Target, small ribosomal subunit protein uS8c from Karenia: MMVSDPVSDLFTRIRNAAMRKNKILTVPSTPISRGVAQILFDYNVLDDLQESIELALQKNSPNTLYLSLAYGGGRARTPKLKNIQRLSRPGARKYCKSKRIPRATKGPSILILSTSSGIMTGLQAQKQNLGGEALGYFTC

Starting nanobody: QVQLQESGGGLVQPGGSLRLSCAASGDRFVLSESGWYRQSPGKQRELVATITGFGTAEHVYSVKGRFTISRENAKNAWYLQMNSLKPEDTGVYYCHARPLTGPGSWGQGTQVTVSS

Predicted structure:
Amino acid sequence: MMVSDPVSDLFTRIRNAAMRKNKILTVPSTPISRGVAQILFDYNVLDDLQESIELALQKNSPNTLYLSLAYGGGRARTPKLKNIQRLSRPGARKYCKSKRIPRATKGPSILILSTSSGIMTGLQAQKQNLGGEALGYFTC
Amino acid sequence: QVQLQESGGGLVQPGGSLRLSCAASGDRFVLSESGWYRQSPGKQRELVATITGFGTAEHVYSVKGRFTISRENAKNAWYLQMNSLKPEDTGVYYCHARPLTGPGSWGQGTQVTVSS
């Protein structure tokens, strides 16, 4: 069986949790999931973000990331996350040079890149003059 | 770019108490682990206690029962309550923070002196 796309799985889980109006989503803590979650937290898509760590005296267990999804006030309880979509995938990776990042962020979308310096938004990568793999985008 | 500021050190008699505070500031961030370290004269910096965002705490054996680490997530602050202080607790105490992403940060240190 082919290995599934972990980034696509992450985005789908976040999108589904927001559609279902779940308060908490848990995912394995990885460099990618931590980076994506931090960006979503910075943009108030999440209202809380925590990592469960097994301390040195216990057997090593995978860390878990707890994403608390943010919703608008009032009775509609509309998710702050409007959309999140995968752009690159194993068989069709998509890369952005730093000077092309403004074109990839047309409208209210926030681009998520994987760069040599970590997971960051298109705006952050542009400021650092970095290119990278375009993982996806979100709107909020 | 997490910035840390310690407070609460000082001179105290054996058996006394001190409460150290560390406040983290900077851009919006999530701390995955925070803690206290100390450096006694002539020795290397050593761990004293750590605490996670969920309040799971760990203390080194030499301070168990006497020191208690706690954390206030809303303020991005954590504390070390030090009771029953002994002369061997003398040293410079440093707070340390490990953000969810990026490198860890150290405070500048606060002196704790336990002397009669």
């Amino acid at each position: 069986m082919m290995v599934s796309d972990p980034v696509s799985d992450l985005f789908t889980r976040i999108r589904n949790a927001a559609m279902r109006k779940n308060k908490i989503l848990t995912v394995p803590s990885t460099p990618i999931s931590r980076g994506v979650a931090q960006i979503l937290f910075d943009y108030n898509v999440l209202d809380d973000l925590q990592e469960s760590i097994e301390l040195a005296l216990q057997k090593n267990s995978p860390n878990t990331l707890y994403l608390s999804l943010a919703y608008g006030g009032g009775r509609a309880r509309t998710p702050k996350l409007k959309n999140i979509q995968r752009l690159s995938r194993p068989g069709a990776r998509k890369y952005c040079k730093s000077k092309r990042i403004p074109r990839a962020t047309k409208g209210p979308s926030i681009l998520i890149l994987s760069t040599s310096s970590g997971i960051m938004t298109g705006l952050q990568a542009q400021k650092q003059n970095l290119g990278g793999e375009a993982l996806g985008y979100f709107t909020c | 770019q997490v910035q840390l500021q310690e407070s609460g050190g000082g001179l105290v008699q054996p058996g006394g108490s001190l409460r150290l505070s560390c406040a983290a500031s900077g851009d919006r961030f999530v701390l995955s682990e925070s803690g206290w370290y100390r450096q006694s004269p002539g020795k290397q910096r050593e761990l004293v206690a750590t605490i996670t965002g969920f309040g799971t705490a760990e203390h080194v054996y030499s301070v168990k029962g006497r020191f208690t680490i706690s954390r206030e997530n809303a303020k991005n602050a954590w504390y070390l309550q030090m009771n029953s202080l002994k002369p061997e607790d003398t040293g410079v105490y440093y707070c340390h923070a490990r953000p969810l992403t990026g490198p860890g940060s150290w405070g500048q240190g606060t002196q704790v002196t336990v002397s009669s």

The site spanned a target helix bearing Arg34, Gln38 and Phe41, strand residues Leu49 to Ser52 and Tyr66, and a loop bearing Ile53 and Leu55. The binder set CDR1 against Phe41, Asn44, Leu49 and Glu51, CDR2 along the strands and loop, and CDR3 around Arg34. Numbering is sequential along each chain and follows no antibody scheme. All structures and binding effects, however plausible, were computed rather than measured.

In round 1, introducing phenylalanine 54 to leucine and threonine 101 to valine into the binder raised its predicted affinity. In CDR2, Leu54 kept target Gln50, Ser52 and Tyr66 but lost Glu51. In CDR3, Val101, with a methyl replacing the hydroxyl, kept target Arg34 and added Gln38. Better helix packing may have helped, but neither mutation was tested alone. Both were carried forward.

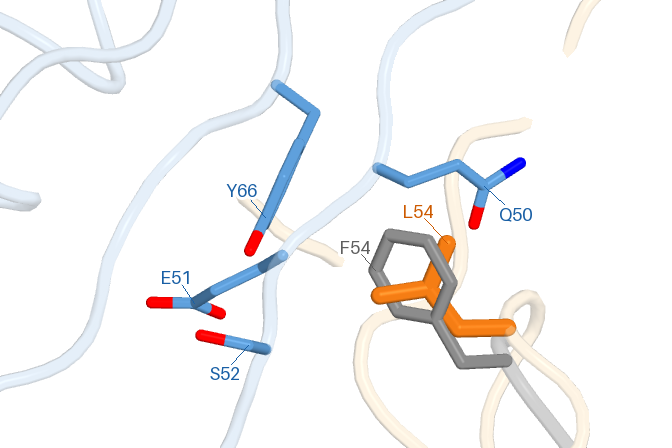
Phenylalanine 54 to leucine, with the old side chain gray, the new one orange, and target Gln50, Glu51, Ser52 and Tyr66 blue. In every panel, a dashed line is a polar contact in that particular model; the text counts only contacts that most of the models share.

Round 2 set the arginine 28 to tyrosine variant against this incumbent: the variant was predicted to bind far more weakly. In CDR1, Arg28 had rested against target Phe41 and hydrogen-bonded to Asn44 and the backbones of Phe41 and Leu46. The variant could not be placed reliably, perhaps because a rigid ring cannot reproduce arginine's flexible reach and donor groups.

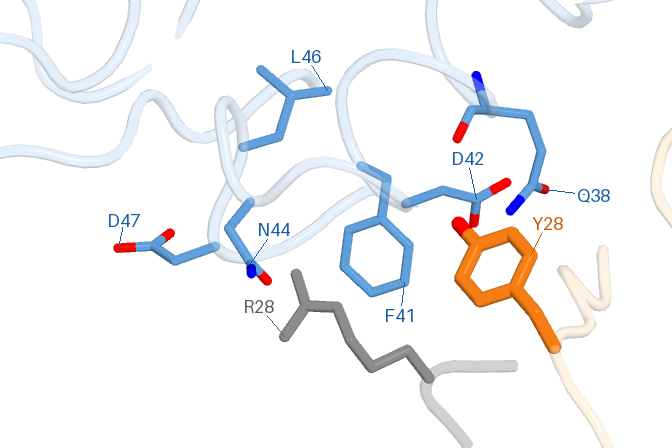
Arginine 28 to tyrosine, overlaid on the incumbent's pose near target Phe41, Asn44 and Leu46.

Checked in silico in round 3, leucine 31 to tyrosine looked like a large downgrade. Leu31 in CDR1 had only grazed target Gln50, yet no dependable binding mode emerged. Contacts did not explain this; the larger ring may have disturbed the loop.

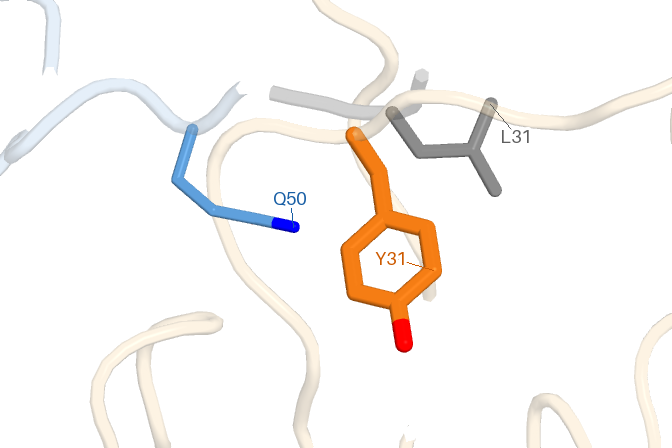
Leucine 31 to tyrosine beside target Gln50.

In round 4, phenylalanine 29 to isoleucine, serine 32 to threonine and leucine 54 to phenylalanine were together expected to improve binding. Position 29 stayed in marginal contact with target Phe41. Ser32 had hydrogen-bonded to target Glu51, whereas Thr32, with its extra methyl, packed against Glu51 and Ile53. Phe54 recovered Glu51, and binder Arg28 gained a backbone hydrogen bond to target Gln38 and contact with Asp42. The credit could not be divided, and this variant became the incumbent.

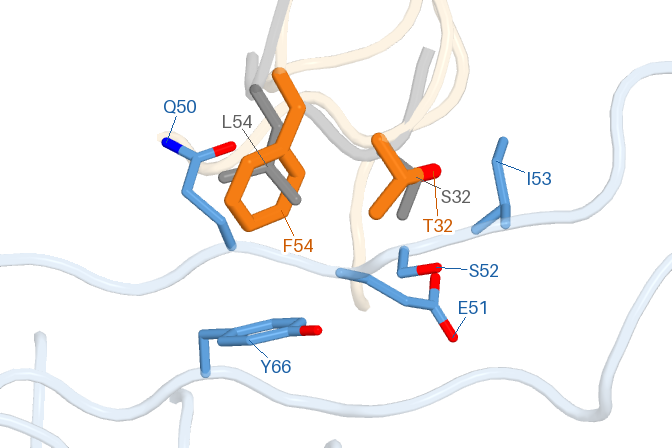
Leucine 54 to phenylalanine and serine 32 to threonine, with target Gln50 to Ile53 and Tyr66.

Introducing threonine 32 to phenylalanine and phenylalanine 54 to methionine in round 5 sharply lowered predicted affinity. Both original residues had lain against the target strand around Glu51, and the variant had no credible placement. A ring may have crowded the space that threonine filled, although the mutations were not separated.

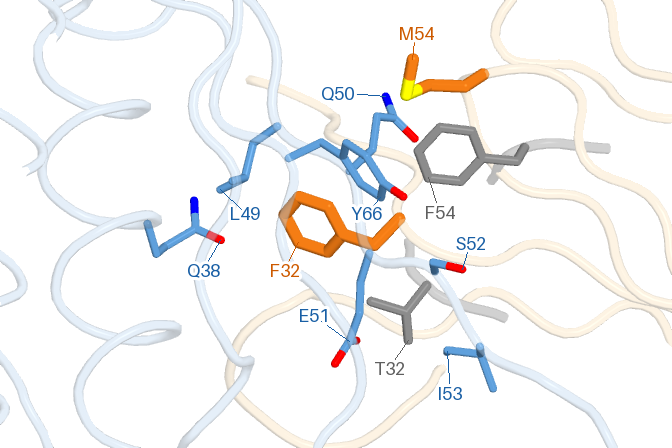
Threonine 32 to phenylalanine and phenylalanine 54 to methionine, with target Leu49 to Ile53 and Tyr66.

Round 6 compared the arginine 28 to tryptophan variant with the incumbent: its modelled binding was far weaker. Its position on the target was uncertain. Like tyrosine, the bulky indole probably could not supply arginine's hydrogen bonds around target Phe41 and Asn44.

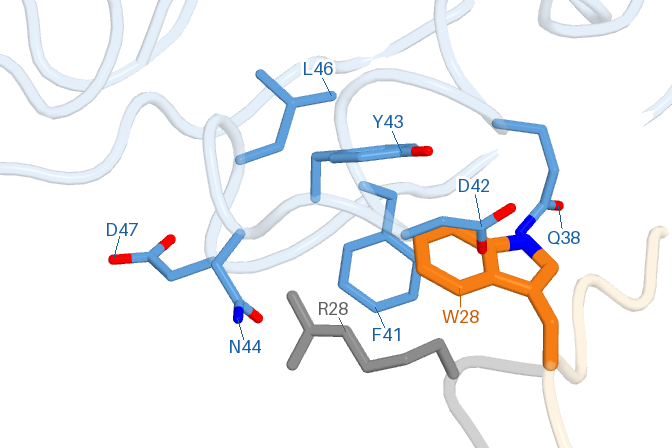
Arginine 28 to tryptophan, overlaid on the incumbent's pose near target Gln38, Phe41, Asp42 and Asn44.

Assessed computationally in round 7, valine 101 to proline looked like a severe downgrade. Val101 had leaned on target Arg34 and Gln38, but the variant gave no trustworthy complex. Proline restricts the backbone and removes its amide hydrogen, which may have reshaped CDR3.

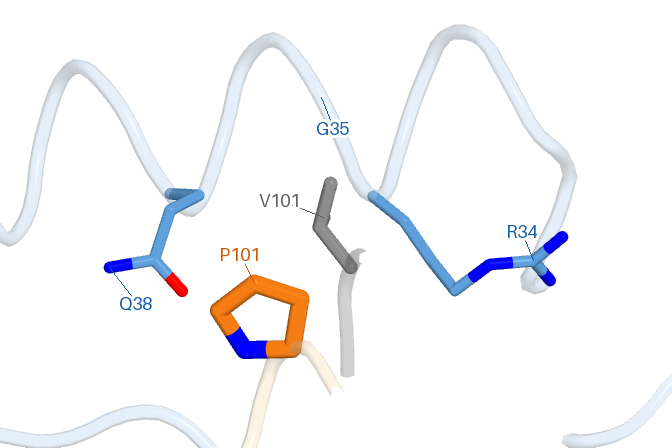
Valine 101 to proline beside target Arg34, Gly35 and Gln38.

In round 8, arginine 28 to lysine, isoleucine 29 to leucine and phenylalanine 54 to methionine were expected to leave binding about as it was. Lys28, also a flexible, positive donor, kept arginine's contacts except the bond to target Leu46. Leu29 made no lasting contact, Met54 lost target Glu51, and binder Leu47 lost target Leu57. The combination appeared tolerated, suggesting that Phe32 was the main liability in round 5, but the incumbent stayed.

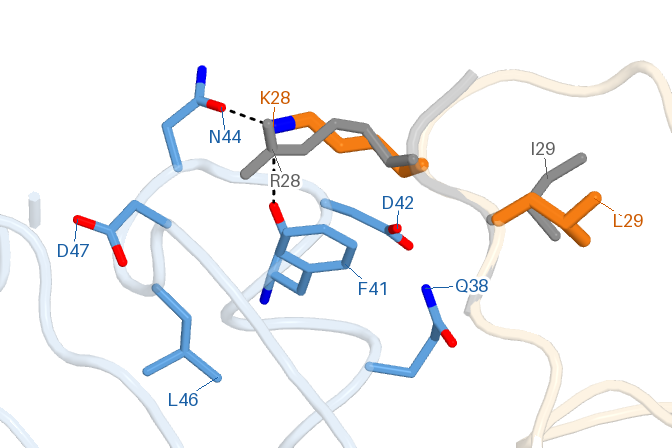
Arginine 28 to lysine and isoleucine 29 to leucine, with target Phe41, Asn44 and Leu46.

Introducing arginine 28 to serine and glutamate 33 to lysine in round 9 greatly lowered computed affinity. No reliable arrangement was found. Serine was probably too short to reach arginine's partners, while lysine reversed the charge of a CDR1 residue that had touched target Ile53 and Leu55. Either could have contributed.

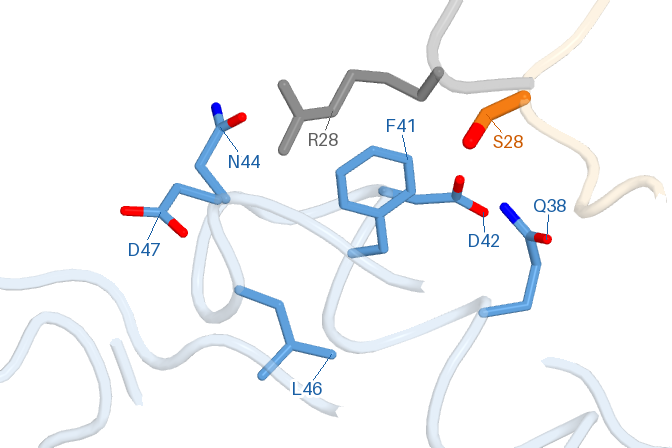
Arginine 28 to serine, overlaid on the incumbent's pose near target Phe41, Asn44 and Leu46.

Round 10 set glycine 53 to glutamine plus glutamate 58 to phenylalanine against the incumbent: this CDR2 variant was predicted to bind far more weakly. Binder Gln53 gained packing with target Gln50 and a hydrogen bond to the Glu51 backbone. However, binder Phe58 lost the glutamate's contacts with target Leu55, Leu57 and Gln58, and binder Arg28, Thr32 and Leu47 also shed contacts. The gains apparently did not offset the wider disruption.

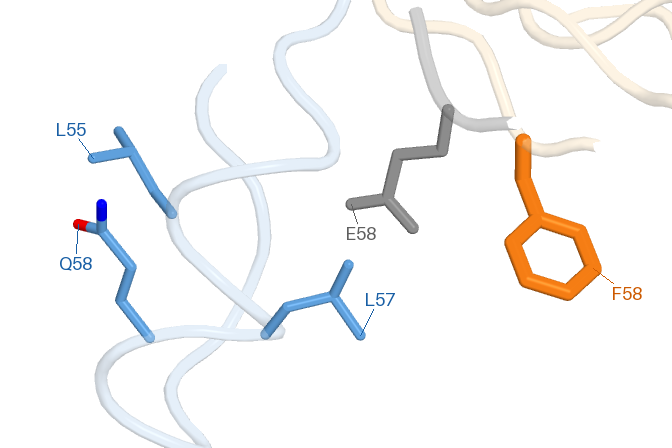
Glutamate 58 to phenylalanine beside target Leu55, Leu57 and Gln58.

Checked in silico in round 11, glutamate 33 to leucine looked like an upgrade, and it was carried forward. Glu33 had packed against target Ile53 and Leu55, whereas Leu33 only brushed Ile53. Binder Val30 gained target Gln50, but contacts with target Leu57 and the hydrogen bond to Gln58 disappeared. Contacts alone did not explain the gain; removing a charge from beside hydrophobic residues may have reduced the cost of shedding water.

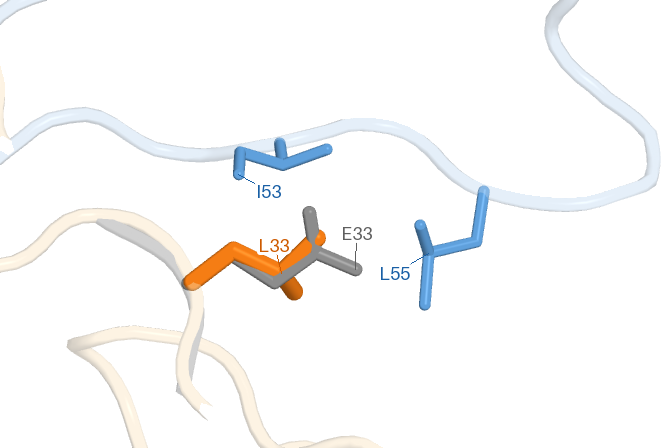
Glutamate 33 to leucine beside target Ile53 and Leu55.

In round 12, arginine 28 to histidine, leucine 33 to phenylalanine and threonine 52 to serine were expected to weaken binding greatly. His28 kept the same contacts that lysine had, so its lost bond to target Leu46 seemed an insufficient explanation. Phe33 had no consistent partner, Ser52 in CDR2 lost threonine's packing against target Leu55, and binder Val30 lost target Gln50. No single mutation could be blamed.

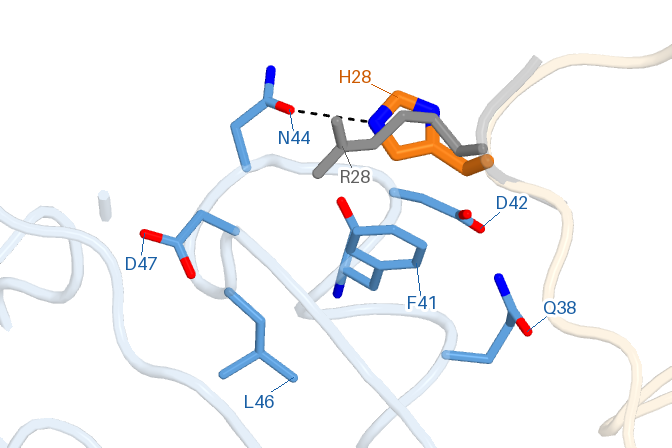
Arginine 28 to histidine beside target Phe41, Asn44 and Leu46.

Introducing phenylalanine 54 to asparagine in round 13 lowered predicted affinity. The ring had covered target Gln50, Glu51, Ser52 and Tyr66, while asparagine scarcely reached Gln50, and contacts shifted in CDR1. A small polar side chain seemed unable to replace that broad packing surface.

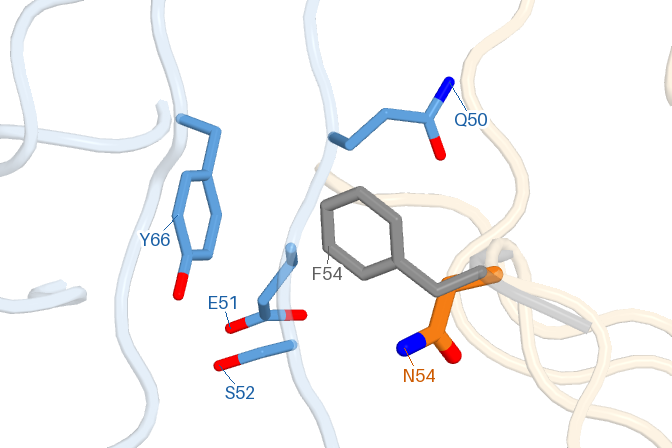
Phenylalanine 54 to asparagine beside target Gln50, Glu51, Ser52 and Tyr66.

Round 14 compared the leucine 31 to valine variant with the incumbent: they were predicted to bind about equally, and the incumbent stayed. Both side chains merely skimmed target Gln50, consistent with a peripheral position that accepted a smaller aliphatic residue more readily than tyrosine.

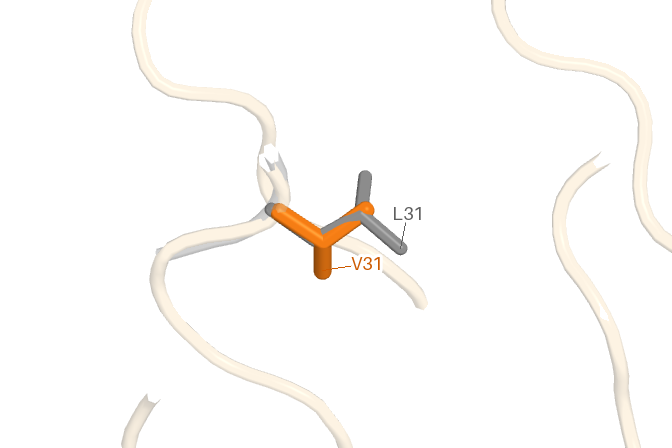
Leucine 31 to valine, with no target residue close enough to draw.

Modelled in round 15, arginine 28 to glycine, arginine 98 to histidine and leucine 100 to methionine looked like a major downgrade. In CDR3, Leu100 had nestled against target Arg34, Leu49 and Glu51, while Arg98 had grazed Ile53. The variant lacked a convincing orientation. Removing the Arg28 side chain was a plausible cause, but it was not isolated.

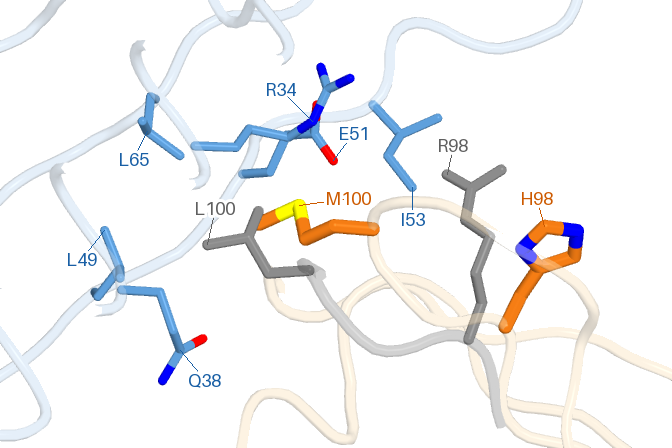
Leucine 100 to methionine and arginine 98 to histidine, overlaid on the incumbent's pose near target Arg34, Leu49, Glu51 and Ile53.

In round 16, glycine 53 to tyrosine and threonine 56 to tryptophan were expected to weaken binding severely. Binder Tyr53 packed against target Gln50, but binder Val30 and Phe54 lost that residue. Trp56, like the threonine, made only glancing contact around target Leu55. The added bulk may have displaced existing packing, or CDR2 may have needed glycine's flexibility.

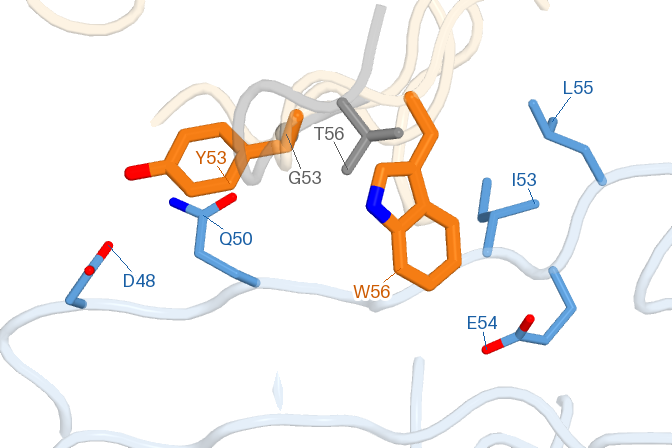
Glycine 53 to tyrosine and threonine 56 to tryptophan, with target Gln50, Ile53, Glu54 and Leu55.

Introducing leucine 33 to lysine and phenylalanine 54 to leucine in round 17 lowered computed affinity. Lys33 still only brushed target Ile53 but put a charge back beside it. Leu54 lost target Glu51 and Tyr66, and binder Val30 lost target Gln50. Because Leu54 had also featured in the round 1 gain, it could not be assigned the loss by itself.

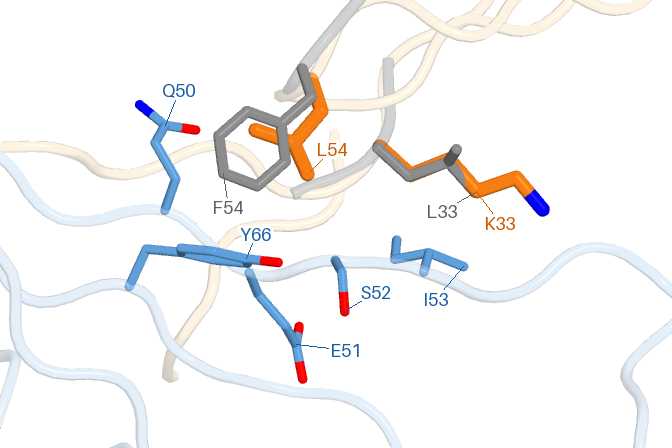
Leucine 33 to lysine and phenylalanine 54 to leucine, with target Gln50 to Ile53 and Tyr66.

The best design overall came from round 11: QVQLQESGGGLVQPGGSLRLSCAASGDRIVLTLSGWYRQSPGKQRELVATITGFGTAEHVYSVKGRFTISRENAKNAWYLQMNSLKPEDTGVYYCHARPLVGPGSWGQGTQVTVSS

It differed from the start at Ile29, Thr32, Leu33 and Val101, had a confidently modelled interface, and was predicted to bind far better.

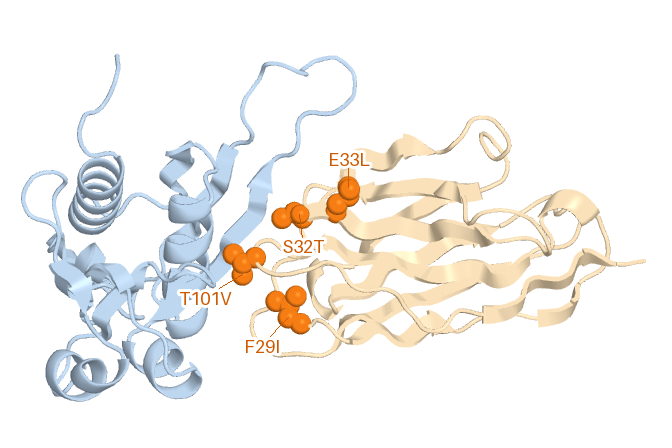
The final complex, with the target pale blue, the binder pale orange, and side chains that differ from the start as orange spheres.

The predictions favored a long, positive hydrogen-bond donor at binder position 28, facing target Phe41 and Asn44: arginine, or lysine in the one combination tried. The rest of the interface rested largely on packing. Binder Val30 met target Phe41, Leu49 and Gln50, and compact Thr32 met Glu51 and Ile53. Binder Thr52 and Glu58 lay against target Leu55, and aliphatic Leu100 and Val101 against target Arg34. Binder position 54 favored a sizeable hydrophobic side chain over the strands, with phenylalanine covering the most, and position 33 favored leucine over glutamate.

The predictions disfavored tyrosine or tryptophan at binder position 28, tyrosine at 31, asparagine at 54 and proline at 101. On weaker evidence from combined mutations, they also argued against short residues at 28, phenylalanine at 32 or 58, lysine at 33 and large replacements for Gly53.